A tryptophan, set beside a leucine in a short helical stretch, marked the site where a nanobody met its target, a helix-turn-helix domain from Bacillota. All structures here were computed, and each change in binding is a prediction, not a measurement.

Target sequence: MIKTIRVMLISDNKQKTKLFQYANAARFAYNWALGREKENYVKGGKFISDANLRKKFTKLKKTDGYLWLNDVSNNVPKQAIKDACDSYKRFFKGIAGYPKFKSRKYAVPSFYQDNIKIQFTDTHVKVEGFAASKKKNKQKLN

Starting nanobody: QVQLQESGGGLVQAGGSLRLSCAASGNTDSIYAIGWYRQAPGKEREFVAAISRLGSTRYADSVKGRFTISRDNAKNTVYLQMNSLKPEDTAVYYCASEDGRYWGQGTQVTVSS

Predicted structure:
Amino acid sequence: MIKTIRVMLISDNKQKTKLFQYANAARFAYNWALGREKENYVKGGKFISDANLRKKFTKLKKTDGYLWLNDVSNNVPKQAIKDACDSYKRFFKGIAGYPKFKSRKYAVPSFYQDNIKIQFTDTHVKVEGFAASKKKNKQKLN
Amino acid sequence: QVQLQESGGGLVQAGGSLRLSCAASGNTDSIYAIGWYRQAPGKEREFVAAISRLGSTRYADSVKGRFTISRDNAKNTVYLQMNSLKPEDTAVYYCASEDGRYWGQGTQVTVSS
């Protein structure tokens, strides 16, 4: 397996808007999941699985104020919730500090799609993945 | 900074129709859904309808079948078509981003019997 990194210019405003919407949904779902775990931990409750948090997230999407979450692939919040749960697992194992919320200002906008991490700025998108071949691949996101 | 501006309110007879417009300007890229809310005198503000950037919609039960929300992304404008209006629909109508950060000034809708 070879780790691959592709960096591409963002030249399409519709794609830029979609990328930021996906990253914002990922950050929201991550912070939401951390909040549920923190609240539960303070009350002395047991760790909540990512599967159970996803069930709660599905109900949240049906309430007022959360219509916008229906515009992103369900796999985006699914991965973000799993990442939040993994952060808590590392904390409980003593191999990481207490999980921190992601801020809009300091967090690199990012999300996962199909096990590929996508990070970006206003001008460039970076795609990280693993490939078995050297095939040149130039791909426009979504 | 985002600004939302409502228009299209007015006086209409019961059974009539009005179309409200909500024009968005400024850095609208961060607005993923826009909703309509209304407040009658002495009552709490209530949800009417919302539309996401990609066109998903939600309606209050009291307006289903009578009101239609739509959007024109090229004009950054959201519309509320209000048909079969009733005196109970009389209120100030506000458009707002779904996250509550940005609110319009409101437009009066008055439905006379």

At the outset, Y32 in the binder's CDR1 lay against target Q21, N24 and W68 and hydrogen-bonded to N24. CDR2 gathered around target L67 and D71, while E98 in CDR3 bonded to the target backbone from Y66 to W68.

The first mutation to the binder, D99S in CDR3, was predicted to strengthen binding, and this design became the current lead. Neither aspartate nor serine kept a steady contact with the target, so the contacts did not explain the gain.

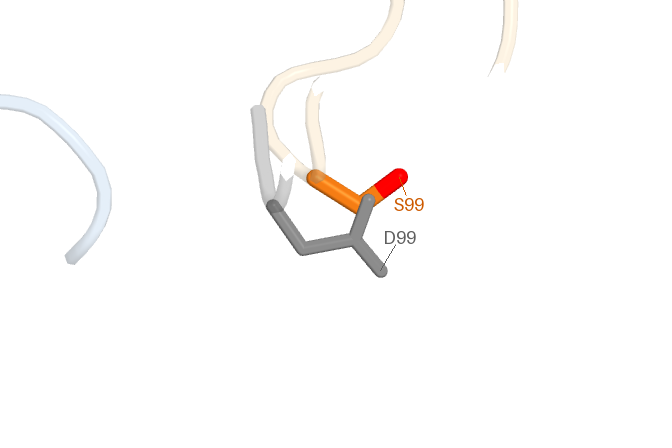
D99S, with the old side chain gray and the new one orange; target residues, blue in close-ups, are too distant to appear here. In every panel, a dashed line is a polar contact in that particular model; the discussion ignores those that don't recur across predictions.

Y32E/S52I, spanning CDR1 and CDR2, was predicted to weaken binding sharply. Y32 had offered a ring to target Q21 and W68 and a hydrogen bond to N24, while S52 had touched target L67 and bonded to D71. The variant could not be placed reliably, and either mutation might have been responsible.

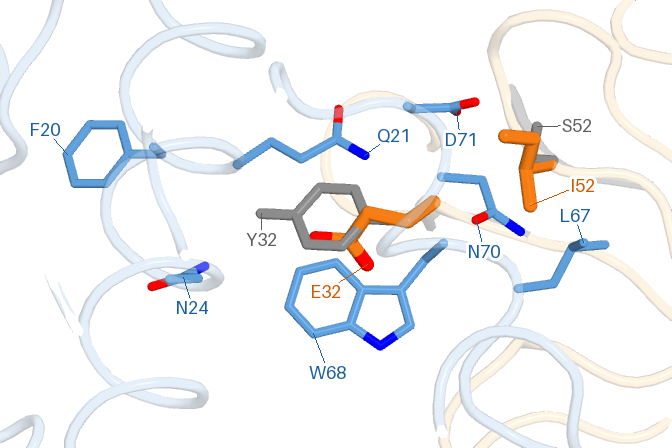
Y32E/S52I laid onto the earlier pose, near target Q21, N24, L67, W68 and D71.

S52I alone also weakened predicted binding greatly, leaving the pose uncertain. Isoleucine lacks a hydroxyl to donate to target D71, and its branched bulk may not have fitted beside L67.

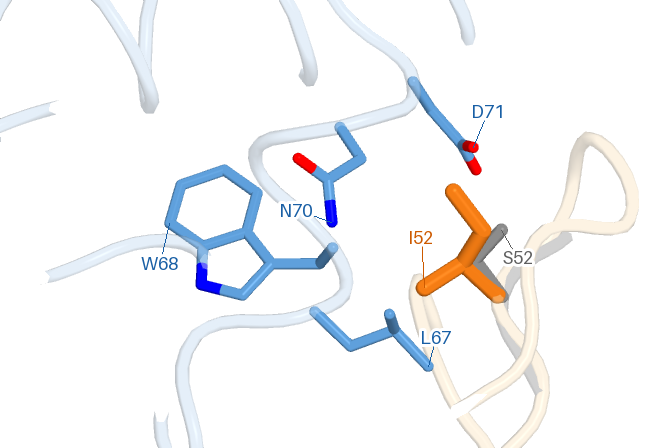
S52I laid onto the earlier pose, beside target L67, W68, N70 and D71.

With L54Y/R58W in CDR2, binding was expected to weaken severely. In the current lead, L54 rested against target D71 and bonded to it through the backbone, while R58 touched target K62 and bonded to the backbone of K61 and K62. The larger rings may have crowded these places, but no dependable pose emerged to show it.

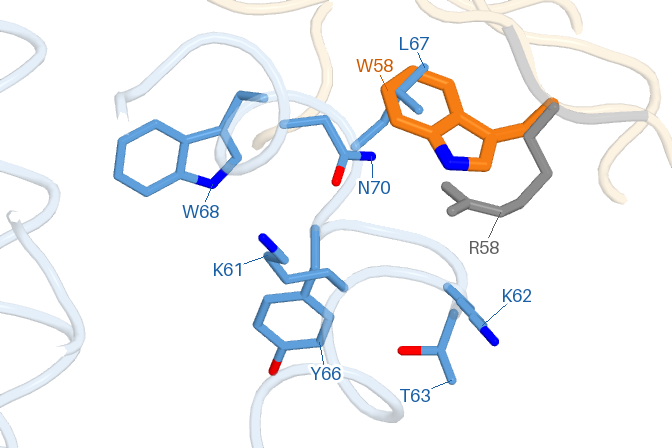
R58W laid onto the earlier pose, with target K61, K62, T63 and L67.

R58N left predicted binding about the same and was not kept. Asparagine gave up the bonds to target K61 and K62 and settled against L67. Among other adjustments, binder Y32 traded target Q21 and N24 for a hydrogen bond to R27, and binder S52 moved from target L67 to W68. The arginine's contacts thus appeared replaceable.

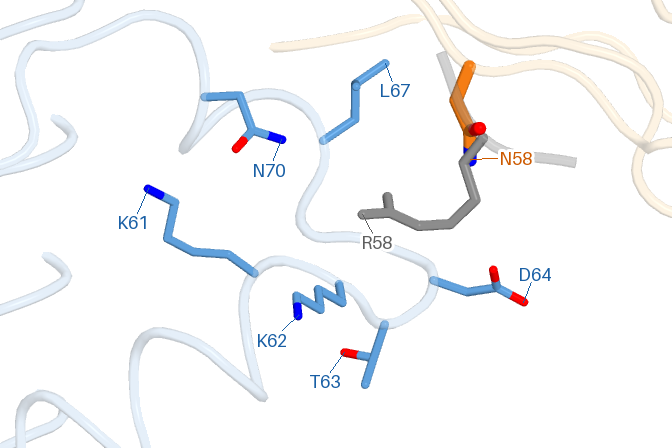
R58N among target K61, K62, T63 and L67.

Y32R/A50V was predicted to weaken binding. Valine in CDR2 made fuller contact with target L67, which alanine had only grazed. R32 still touched target W68, but lost Q21 and the bond to N24 and brought its positive charge near target R27. CDR2 also rearranged its bonds to target D71. Repulsion was a plausible cost, though the pair did not isolate it.

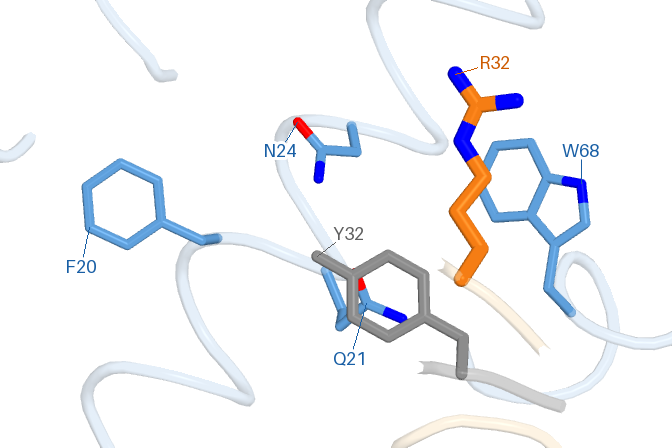
Y32R beside target F20, Q21, N24 and W68.

The CDR2 pair S56N/R58L strengthened predicted binding and joined D99S in the current lead. Where serine had only touched target L67, the longer N56 also reached N70 and hydrogen-bonded to D71. L58 exchanged arginine's backbone bonds for close contact with target K62, T63 and L67, and the binder's framework Y37 came against target D64. An amide beside the carboxylate and a nonpolar chain beside the leucine both made chemical sense, but their shares of the gain could not be separated.

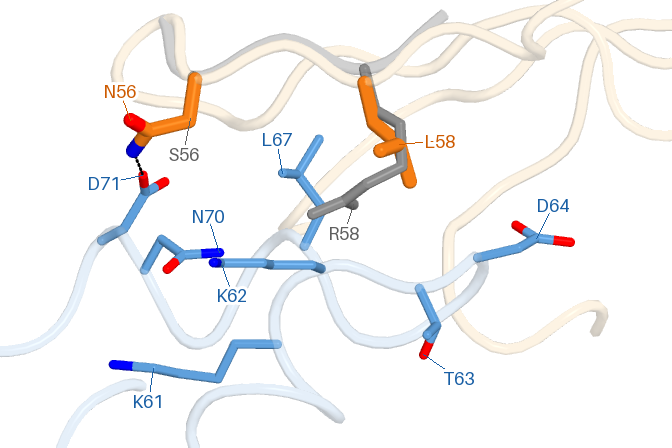
S56N/R58L with target K62, T63, L67, N70 and D71.

Y32M/L54Y was predicted to weaken binding greatly, and its placement was unresolved. Methionine could supply neither the ring that had met target W68 nor tyrosine's hydroxyl near N24. Tyrosine at 54 may also have been too large for leucine's place against target D71.

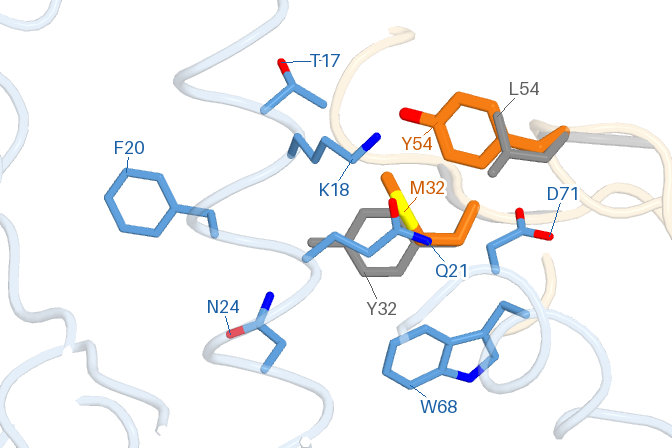
Y32M/L54Y laid onto the earlier pose, near target Q21, N24, W68 and D71.

For D29S/L58Y, predicted binding fell steeply. D29 in CDR1 had merely brushed target T17, whereas L58 had nestled among target K62, T63 and L67. A poorly accommodated ring at 58 seemed the likelier cause, although no trustworthy pose was available to confirm it.

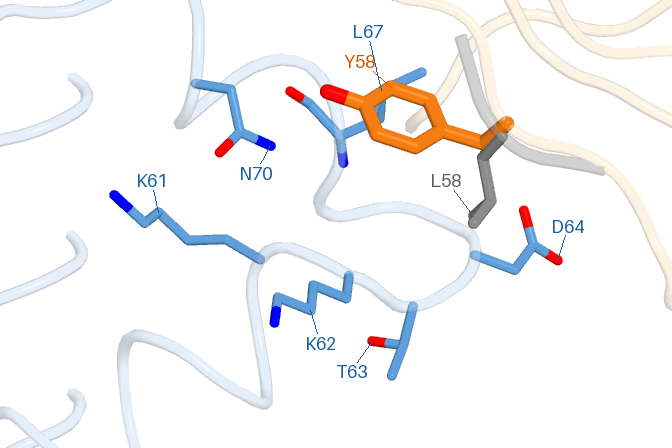
L58Y laid onto the earlier pose, beside target K62, T63 and L67.

Y32E/S52I, repeated on the current lead, was again predicted to weaken binding sharply and gave no settled pose. N56 and L58 evidently could not compensate for replacing the side chains that bonded to target N24 and D71.

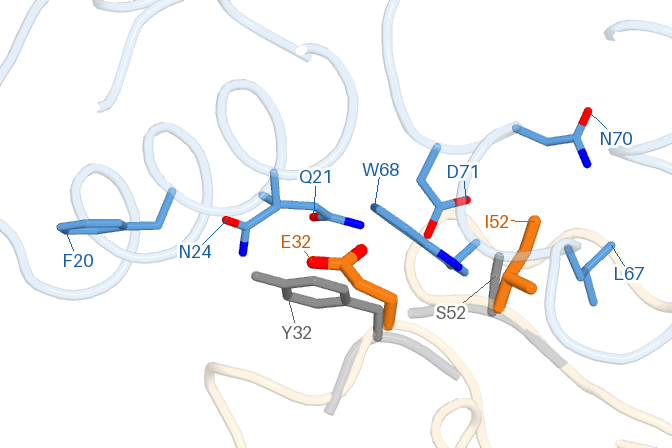
The repeated Y32E/S52I laid onto the earlier pose, with target N24, L67, W68 and D71.

R53P in CDR2 brought a large weakening of predicted binding. R53 had made a backbone hydrogen bond to target D71, which proline only skimmed, and binder N56 lost its contact with target L67. Proline has no backbone NH to donate and restricts the shape of a loop, either of which could account for the loss.

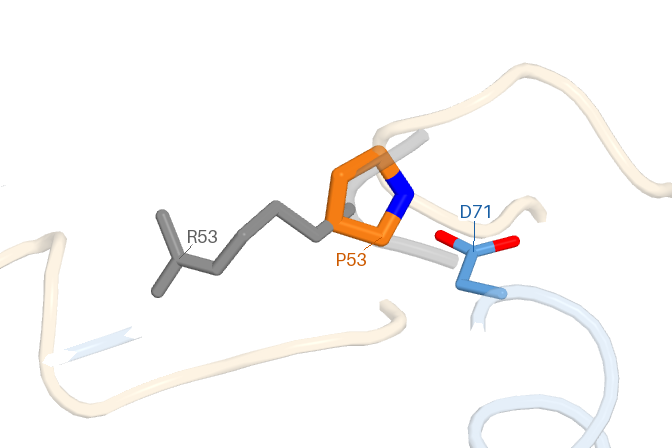
R53P beside target D71.

Y32R on its own was expected to weaken binding severely. No reliable arrangement replaced tyrosine's contacts with target Q21, N24 and W68. A flexible cation was probably a poor substitute for the ring, particularly given the nearness to target R27 seen earlier.

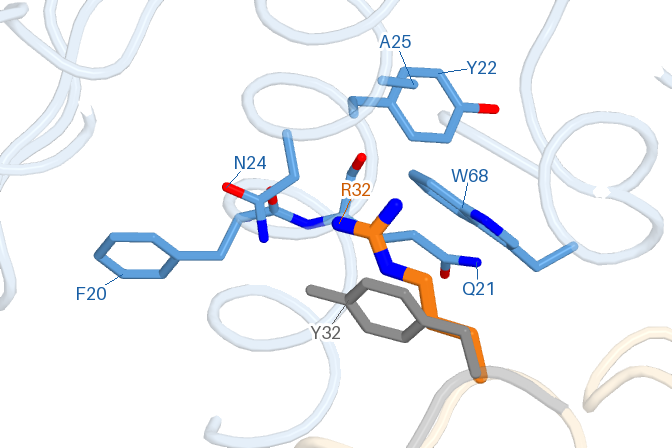
Y32R laid onto the earlier pose, among target F20, Q21, N24 and W68.

Y32V/E98Q weakened predicted binding. Valine retained contact with target W68 but lost Q21 and the bond to N24. In CDR3, E98 had leaned on target W68 in the current lead, while Q98 instead touched G65 and hydrogen-bonded to D64. The new bond apparently did not repay what the pair surrendered.

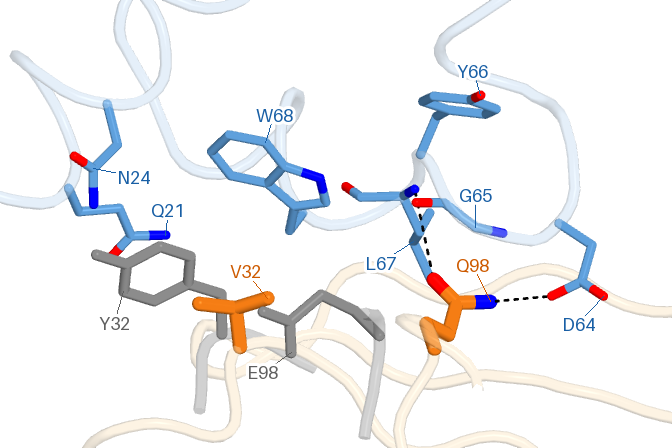
Y32V/E98Q with target Q21, N24, D64, G65 and W68.

D29N/L54F was predicted to weaken binding greatly, and the nanobody shifted on the target. Neither new residue held a lasting contact, so both the light touch on target T17 and leucine's hold on target D71 were gone. This was consistent with a ring fitting poorly at 54, though D29N may have contributed.

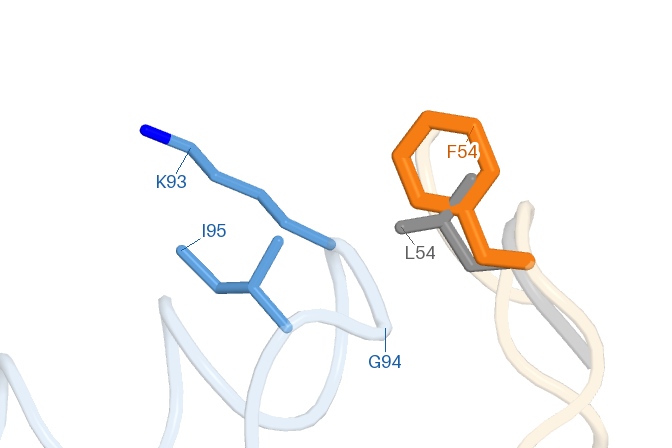
L54F with the old binder laid onto the new pose, near target K93, G94 and I95.

Under Y32T/E98R, modelled binding became far weaker, and the complex could not be placed with confidence. Both original residues had lain against target W68. Threonine probably lacked tyrosine's reach, while arginine reversed the charge at 98 facing a target already rich in basic residues.

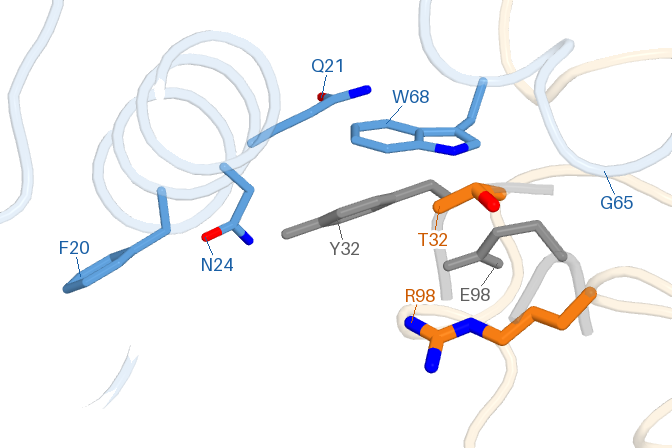
Y32T/E98R with target Q21, N24, G65 and W68.

L54I/L58P was likewise predicted to weaken binding severely, with no credible pose. Isoleucine branches closer to the backbone that had bonded to target D71. Proline may have distorted the strand and fallen short of leucine's contacts with target K62, T63 and L67.

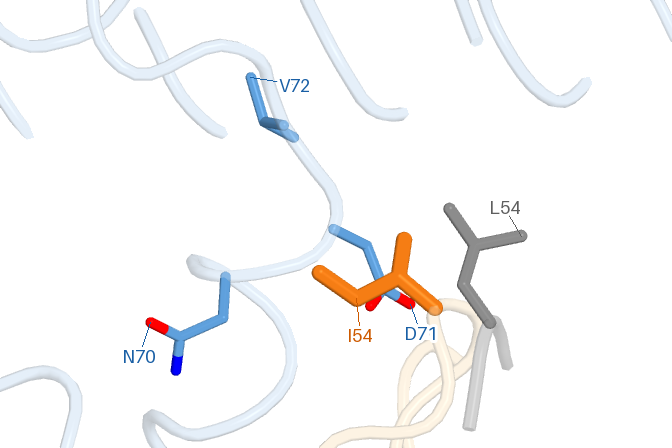
L54I laid onto the earlier pose, beside target N70, D71 and V72.

R53N/G100K was predicted to strengthen binding, and both mutations were kept. N53 preserved the backbone bond to target D71, suggesting that this position needed its backbone NH more than its arginine. In CDR3, G100 had made no steady contact, whereas K100 formed a salt bridge with target D64. That charge pair was a likely source of the gain, although neither mutation was tested alone.

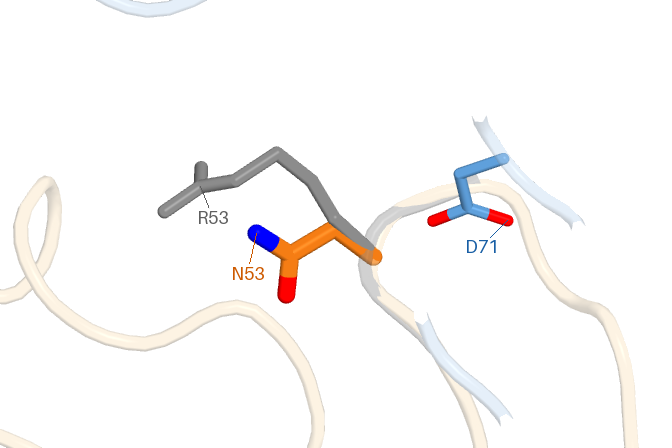
R53N beside target D71.

The best design overall was therefore R53N/S56N/R58L/D99S/G100K, with a confidently modelled interface and predicted binding far stronger than at the start.

Final nanobody: QVQLQESGGGLVQAGGSLRLSCAASGNTDSIYAIGWYRQAPGKEREFVAAISNLGNTLYADSVKGRFTISRDNAKNTVYLQMNSLKPEDTAVYYCASESKRYWGQGTQVTVSS

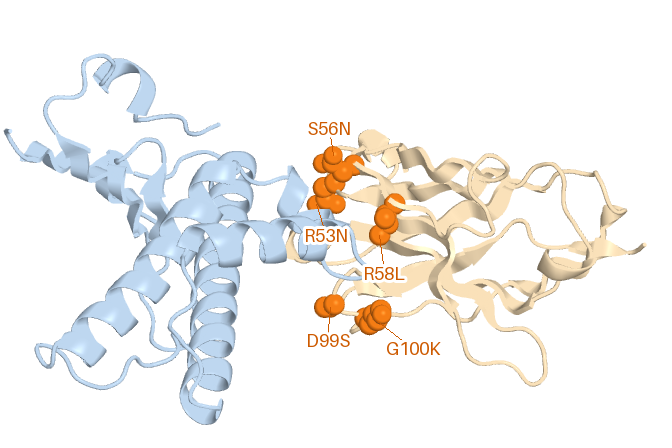
The whole final complex, with the target pale blue, the binder pale orange and the side chains that differ from the start as orange spheres.

Against this target, the predictions favored tyrosine at binder position 32, lying against target Q21 and W68 and bonding to N24, with binder E98 also meeting W68. Around target D71 they favored a cluster of hydrogen-bond donors from CDR2: a small serine at 52, free backbone NH groups at 53 and 54, and asparagine at 56. Leucine suited both 54, against target D71, and 58, against target K62, T63 and L67. At target D64, the favored design supplied a lysine from position 100, alongside its framework Y37 and F47.

The clearest things to avoid, each tested singly, were isoleucine at 52, proline at 53 and arginine at 32. Every other replacement of Y32, L54 or E98, and a ring or proline at 58, also accompanied weaker predicted binding, though only in paired mutations where the blame could not be assigned.